User: Which surface does this antibody Fv cover on its target, an Immunity protein 35 domain-containing protein from Alphaproteobacteria?

Target: MTEDEARAAADSLLETMDKKGHRMAFVEAKASTRYPGEWNVIYDLFSPQGTLIDGPIVVIVDENSAEARLMEGP

Starting design: VH: QVQLQQSGAELVKPGASVKISCKASGVTFNFYRINWVKQRPGKGLEWIGQILPEFGSTNYNGKFKGKATLTADKSSSTAYMQLSSLSSEDSAVYFCARRDSDFDTPGMAYWGQGTSVTVSS VL: DIQMTQTTSSLSASLGDRVTISCRASQDIINGLNWYQQKPDGTVKLLIYYASKLQSGVPSRFSGSGSGTDYSLTISNLEQEDIATYFCQQHKTRPRTFGGGTKLEIK

Predicted complex (target, then binder):
Amino acid sequence: MTEDEARAAADSLLETMDKKGHRMAFVEAKASTRYPGEWNVIYDLFSPQGTLIDGPIVVIVDENSAEARLMEGP
Amino acid sequence: QVQLQQSGAELVKPGASVKISCKASGVTFNFYRINWVKQRPGKGLEWIGQILPEFGSTNYNGKFKGKATLTADKSSSTAYMQLSSLSSEDSAVYFCARRDSDFDTPGMAYWGQGTSVTVSS
Amino acid sequence: DIQMTQTTSSLSASLGDRVTISCRASQDIINGLNWYQQKPDGTVKLLIYYASKLQSGVPSRFSGSGSGTDYSLTISNLEQEDIATYFCQQHKTRPRTFGGGTKLEIK
């Protein structure tokens, strides 16, 4: 799986979500060093007013299935 | 609870370097940016920069480029700031800080206790 | 960079007073403003985010207001524990920048 493929899968998940007026801007995608077969795709977050919150929003992409999920909070 | 524990006070000579640590507990370390803030007596607060530990990617305040170097060790949940070519102007308290886990709550909700650096000949 | 200005560096008030601390940005920050409290022991606490939203665990006597370039923090019914220095900070863009701080003292 390439960086572009991981990003595309993550973008597709985020398009299905209610973002509550927030905009998500791609930052980076990288294969996980901790969990083989997973990718981490990182987004910055902008408020509905356009202020930079930094995020990050993290989407986890399975390399084999291309299934995407949000990383759970604490 | 998020807790940020910083390394102890440093007394150093001009021209030397110092490395300050910020250990996180009770949180997912890799995916939250760790911010660094400088406070000189009577001078207020200055944002130095931030690091995203998962990728080691950084954003610096241009004022601190070449002075500060931010790194992270994911295995120990520890962020580091190295200050180089120390002078009296680098004498300050340095904080690490992180935002709340709630994605719509900006601002640095969690702060370390601060690390005092004193540059003395 | 966005410059943040707190023109009042020190302020004295009595217990029970209503106190207002001002903060001005060099450009429109579209309510991207935080307020921090630093106690005399050096500990720092987030009070207000998005100019007017109260951080969890902060007493309701703290409130924030303003828009555009002009913002303020109001403390109603001033208490002894409110002795601190107060900083505004913009979160519209990087680098993050702070006001110079306003030290609040009780008469």

Expert: It covers several strands and their neighbouring loops, including a hydrophobic patch around Ile42 and Val58 and a loop running from Thr51 to Pro56. Numbering is sequential along each chain, and residues marked heavy or light are the antibody's; all others are the target's. Structures and binding effects here are computed by a model, not measured. Each step is compared with the reference, the top-ranked design at that point.

User: What does heavy P53I + heavy R99W + light I30Y do?

Expert: It ranks far worse. In the reference, heavy Arg99 hydrogen-bonds to the Gly55 backbone, light Ile30 rests against Gly50 and Thr51, and heavy Pro53 has no consistent contact. The variant cannot be placed reliably, so its contacts offer no explanation.

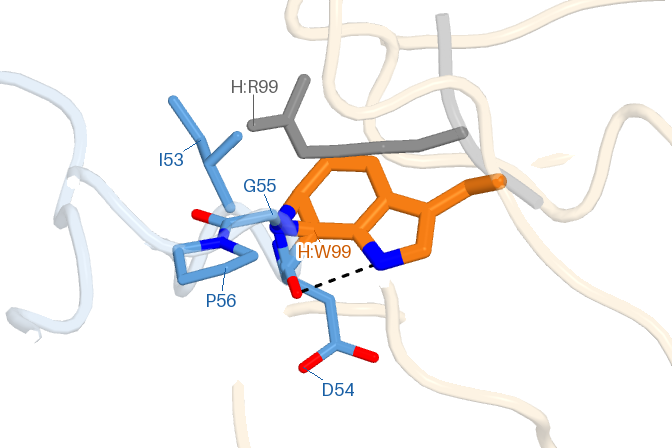
Heavy R99W near Asp54 and Gly55, with the old side chain gray, the new one orange and target residues blue. These views use one predicted model apiece and draw its polar contacts as dashes; the text goes by what most predictions agree on, which may be fewer bonds.

User: And light H91L, in CDR-L3?

Expert: Predicted affinity is much lower. Light His91 makes a backbone-to-backbone hydrogen bond with Leu52, and the leucine variant has no dependable binding geometry. Leucine has the same backbone groups, so the histidine side chain may help shape the loop.

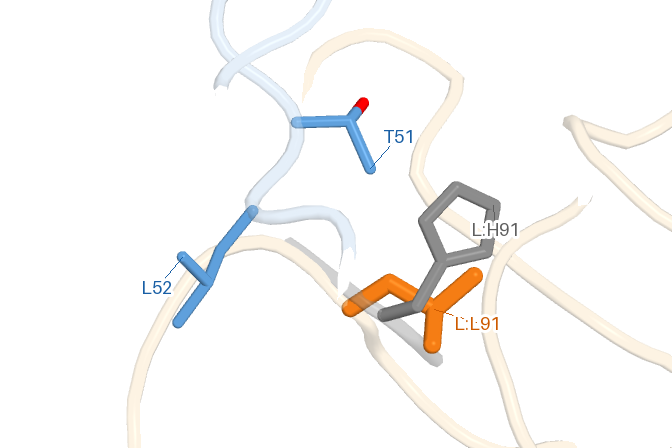
Light H91L beside Thr51 and Leu52.

User: How does heavy F31Y + heavy D104E + light I29V fare?

Expert: It ranks worse. Heavy Phe31 lies against Asn40, Ile42, Val58 and Met71, while heavy Asp104 grazes His22 and light Ile29 brushes Thr51. A hydroxyl could be awkward on that largely nonpolar patch, but the variant's placement is uncertain and no substitution is isolated.

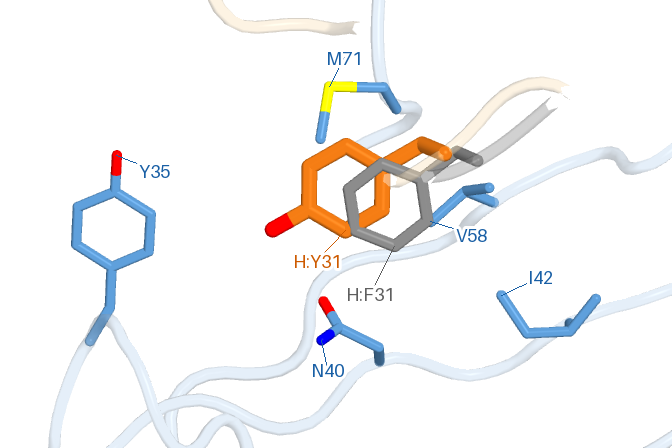
Heavy F31Y with Asn40, Ile42, Val58 and Met71.

User: What about heavy D104Y, in CDR-H3?

Expert: This is predicted to bind more tightly and becomes the reference. Where aspartate only skims His22, heavy Tyr104 meets Lys19, Lys20, His22 and Leu45. Its ring can lie along the lysines' hydrocarbon stems, which probably outweighs heavy Phe103 giving up His22 and Leu45.

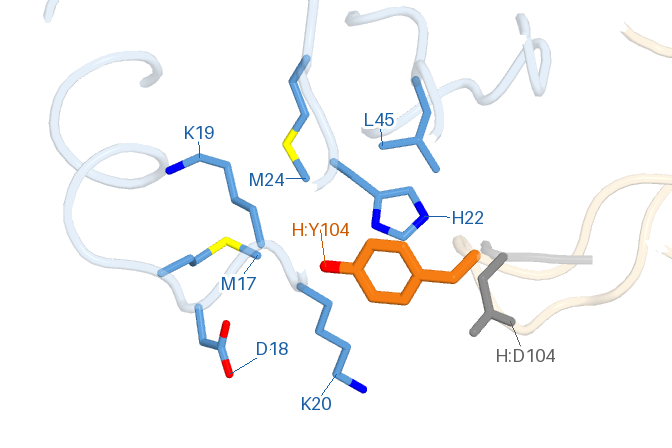
Heavy D104Y with Lys19, Lys20, His22 and Leu45.

User: What happens with heavy R33Y + heavy P53L + heavy G56D?

Expert: Predicted affinity is higher, and all three carry forward. Heavy Arg33's salt bridge to Asp44 and hydrogen bond to the Asp54 backbone give way to a tyrosine lying against Asp54 and Pro56. Heavy positions 53 and 56 make no lasting contact before or after.

Elsewhere, Arg34 gains a salt bridge with heavy Glu54 and contacts with heavy Val27 and heavy Lys74. Heavy Phe55 leaves Glu28 and Lys30, and light His91 loses its bond to Leu52. The Fv seems to settle differently, though no single substitution can take the credit.

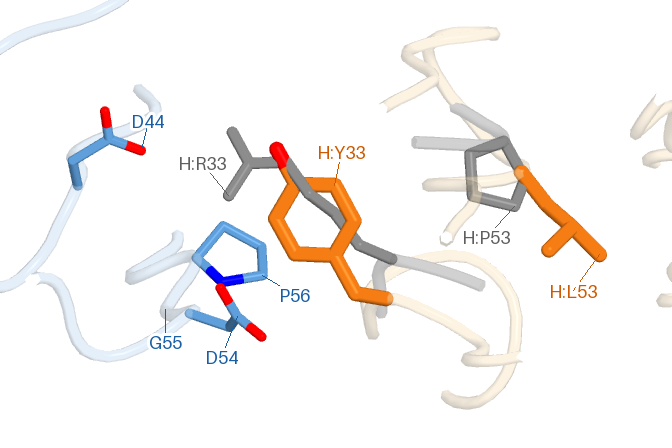
Heavy R33Y + heavy P53L, with Asp44, Asp54 and Pro56.

User: How about heavy F31N + light T93S + light R96Y?

Expert: The combination is predicted to be harmful. Heavy Asn31 keeps Met71 but loses Val58. Light Tyr96 touches Leu52 and hydrogen-bonds to Asp54, replacing the arginine's bond to the Leu52 backbone and its salt bridge with Asp54. Light position 93 stays uninvolved. Lost nonpolar contact and lost charge pairing are both plausible costs.

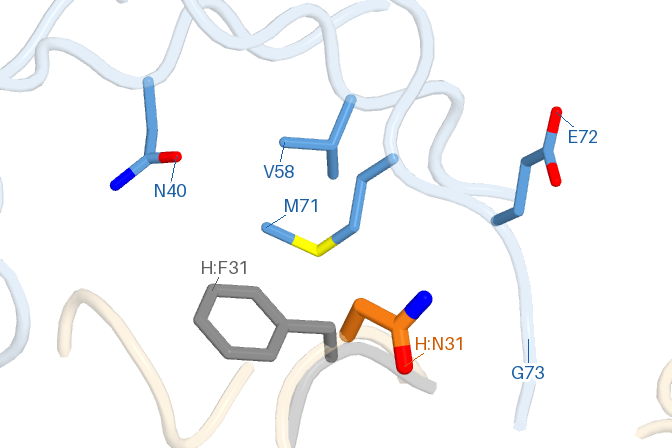
Heavy F31N with Val58 and Met71.

User: What does light K92Y do, in CDR-L3?

Expert: It is predicted to bind more weakly. Like the lysine, light Tyr92 touches Thr51, and it adds a backbone-to-backbone hydrogen bond with Leu52. However, heavy Phe103 loses Leu45, so a local gain may come at the expense of fit elsewhere.

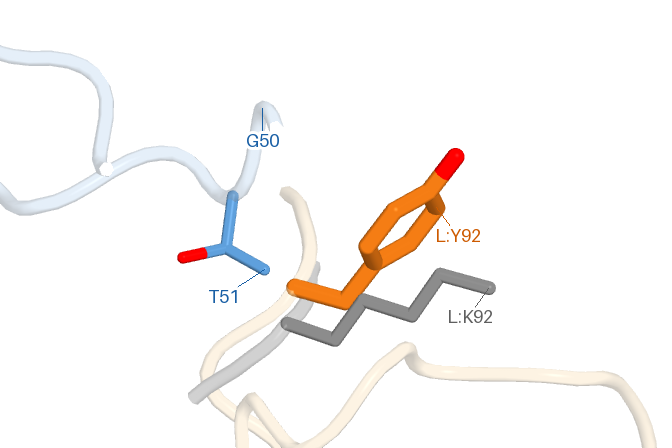
Light K92Y beside Gly50 and Thr51.

User: And heavy F31I + heavy Y32R + heavy P106R?

Expert: This step ranks far worse. In the reference, heavy Phe31 covers Val58 and Met71, heavy Tyr32 hydrogen-bonds to Glu72, and heavy Pro106 sits against Ile53. Arginine may suit that isoleucine poorly, but with no trustworthy model of the complex, the cause stays open.

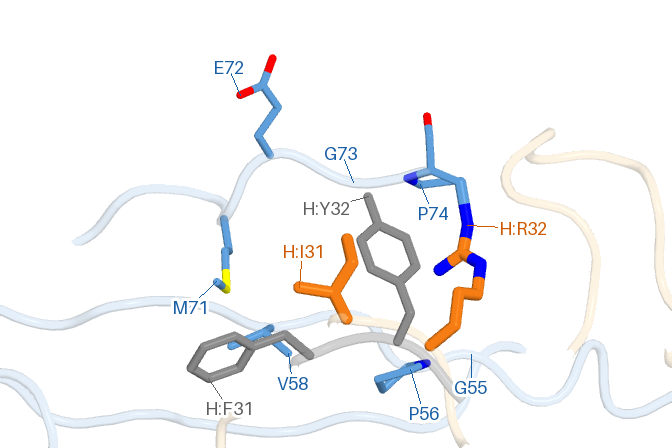
Heavy F31I + heavy Y32R, with Val58, Met71 and Glu72.

User: What comes of heavy Y33N + heavy S101E + heavy Y104N?

Expert: Predicted affinity is lower. Heavy Asn33 trades the ring's contact with Asp54 and Pro56 for hydrogen bonds to Asp54 and the Gly55 backbone. Heavy Asn104 keeps Lys20 and His22 but loses Pro74. Heavy Glu101 reaches Glu72, which the serine does not, while heavy Phe103 leaves Glu72 and Gly73. Bringing two carboxylates together may contribute to the decline.

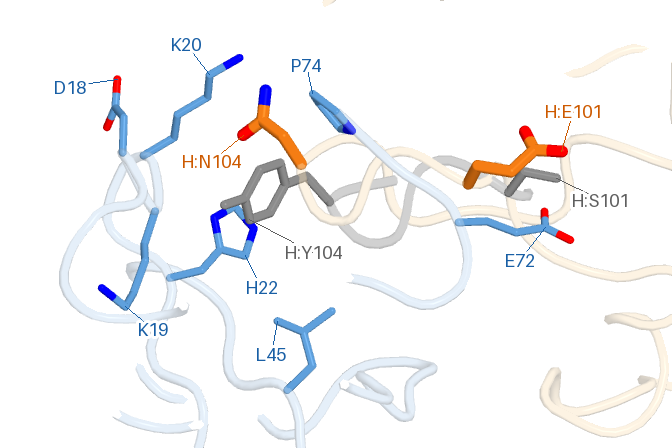
Heavy Y104N + heavy S101E, with Lys20, His22, Glu72 and Pro74.

User: How does heavy Y32W + heavy E54Q + heavy Y104H compare?

Expert: It is predicted to be very harmful. The substitutions remove the hydroxyl-bearing ring of heavy Tyr32 at Glu72, the charge of heavy Glu54 opposite Arg34, and the tyrosine against Lys20, His22 and Pro74. The model finds no convincing arrangement, so their effects cannot be separated.

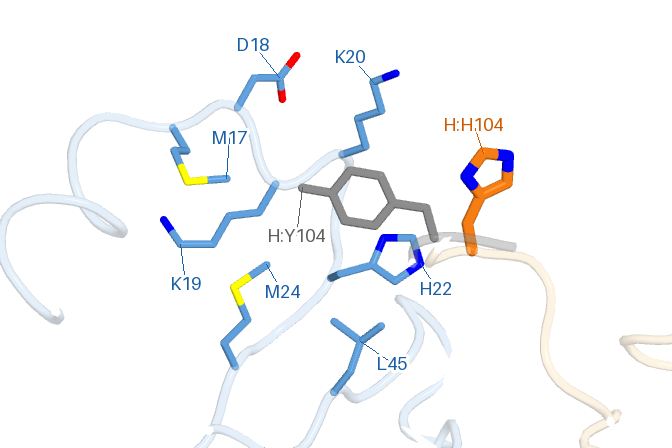
Heavy Y104H with Lys20, His22 and Leu45.

User: What about heavy F31N by itself?

Expert: It ranks worse. Heavy Asn31 touches Met71 and hydrogen-bonds to its backbone, but leaves Val58, which heavy Phe55 picks up. The heavy Tyr32 bond to Glu72 and the heavy Glu54 bridge to Arg34 also disappear. The phenyl ring apparently both covers nonpolar surface and steadies nearby polar pairs.

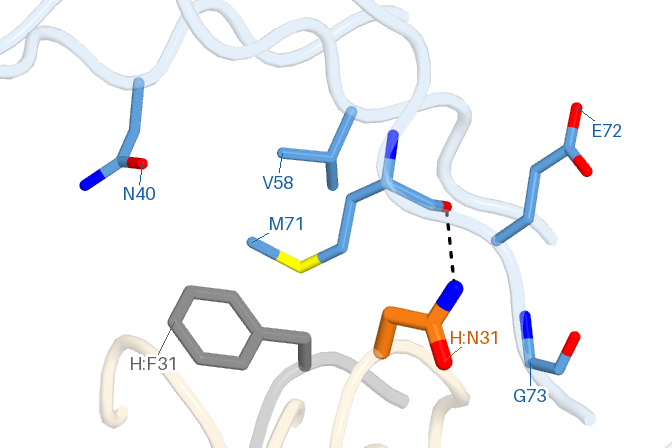
Heavy F31N with Val58, Met71 and Glu72.

User: And heavy Y33M + heavy P106I + light Y50R?

Expert: The design is predicted to bind much more weakly. The original residues meet the same stretch of target: heavy Tyr33 at Asp54 and Pro56, heavy Pro106 at Ile53, and light Tyr50 at Ser47. The variant's position is too uncertain to show which replacement matters.

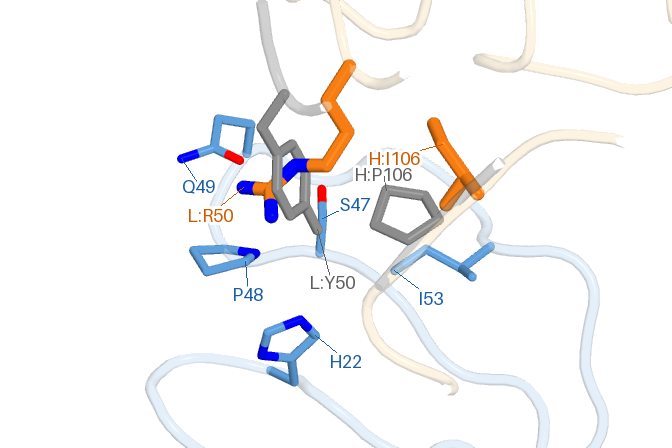
Light Y50R + heavy P106I, with Ser47 and Ile53.

User: What is the effect of heavy Y33L + heavy F103L + heavy P106A?

Expert: Predicted affinity is lower. Heavy Leu33 still meets Asp54 and Pro56, adding Gly55, and heavy Ala106 retains Ile53. Heavy Phe103, however, spans Leu45, Ile57, Leu70 and Glu72 through Pro74, whereas leucine reaches only Ile57. That shrinkage is a likely contributor, although the salt bridge from light Arg94 to Asp54 also goes.

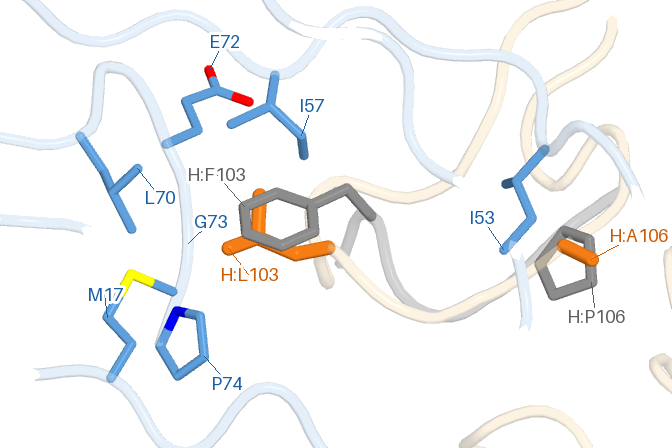
Heavy F103L + heavy P106A, with Ile53, Ile57, Leu70 and Pro74.

User: What does heavy E54W do, in CDR-H2?

Expert: It ranks far worse. The tryptophan lies against Arg34 and Tyr35 and hydrogen-bonds to Asn40, but the glutamate's salt bridge with Arg34 is gone, as is the backbone hydrogen bond between heavy Lys74 and Arg34. This site appears to prefer a complementary charge to a bulky ring.

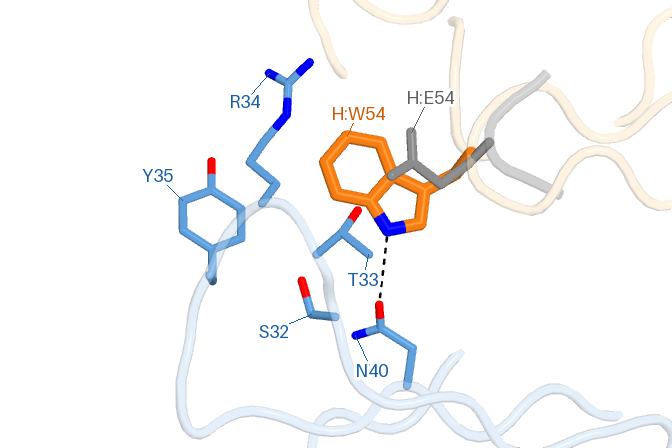
Heavy E54W with Arg34, Tyr35 and Asn40.

User: How does heavy Y33F + heavy S101R + heavy Y104S fare?

Expert: It is predicted to be helpful and becomes the reference. Heavy Phe33 rests on Gly55 instead of Asp54 and Pro56, while heavy Asn35 gains a hydrogen bond to Asp54 and heavy Thr28 meets Met71. Heavy Arg101 reaches Glu72, a favorable charge match, though no salt bridge is modelled. Heavy Ser104 keeps only Lys20, possibly freeing room for heavy Phe103, which now reaches His22. The individual contributions remain unknown.

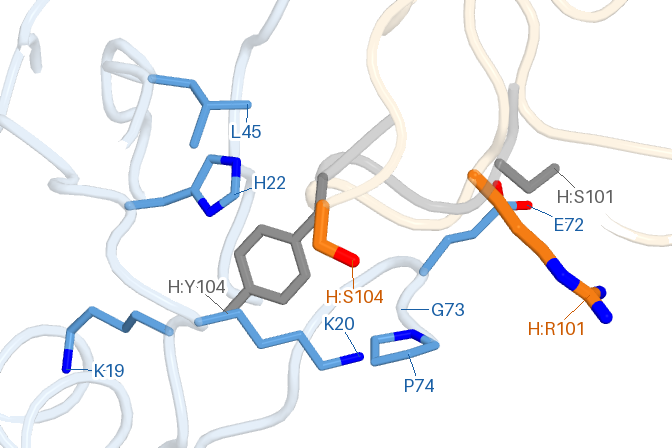
Heavy Y104S + heavy S101R, with Lys20, His22, Glu72 and Pro74.

User: Which design comes out on top?

Expert: That last one, which ranks far better than the start, with a moderately confident predicted interface. It carries heavy R33F + P53L + G56D + S101R + D104S and an unchanged light chain.

Final design: VH: QVQLQQSGAELVKPGASVKISCKASGVTFNFYFINWVKQRPGKGLEWIGQILLEFDSTNYNGKFKGKATLTADKSSSTAYMQLSSLSSEDSAVYFCARRDRDFSTPGMAYWGQGTSVTVSS VL: DIQMTQTTSSLSASLGDRVTISCRASQDIINGLNWYQQKPDGTVKLLIYYASKLQSGVPSRFSGSGSGTDYSLTISNLEQEDIATYFCQQHKTRPRTFGGGTKLEIK

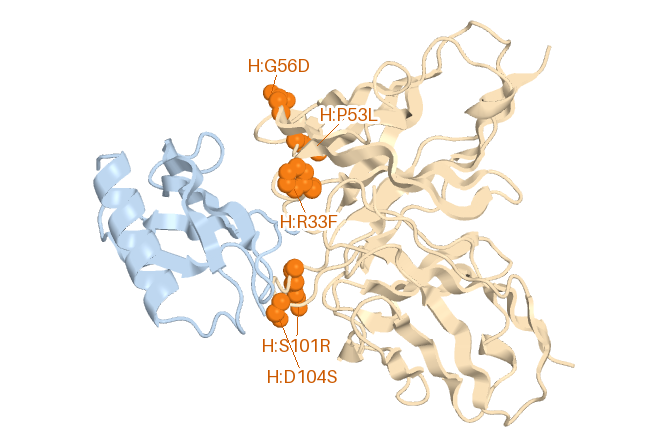
The whole final complex, with the target pale blue, the binder pale orange and side chains that differ from the start as orange spheres.

User: So what does this target want from a binder?

Expert: The predictions favor aromatic rings on its nonpolar patches: heavy Phe31 over Val58 and Met71, and heavy Phe103 among Met17, Met24, Leu45, Ile57 and Pro74. They also favor complementary polar partners, with heavy Glu54 opposite Arg34, and light Arg94, light Arg96, heavy Asn35 and heavy Gln50 around Asp54. Heavy Arg99 bonds to that loop's backbone, and heavy Tyr32 to Glu72.

Evidence from combined substitutions is less certain, but points to an aromatic residue at heavy 33 and arginine rather than glutamate at heavy 101. At heavy 104, tyrosine ranks better than aspartate, yet serine serves in the final combination, so a ring is not essential.

The clearest things to avoid, each predicted to be harmful alone, are asparagine at heavy 31, tryptophan at heavy 54, leucine at light 91 and tyrosine at light 92. Three of these add a hydrogen bond while costing contacts elsewhere, so the predictions favor preserving the fit of the whole interface over gaining a local bond.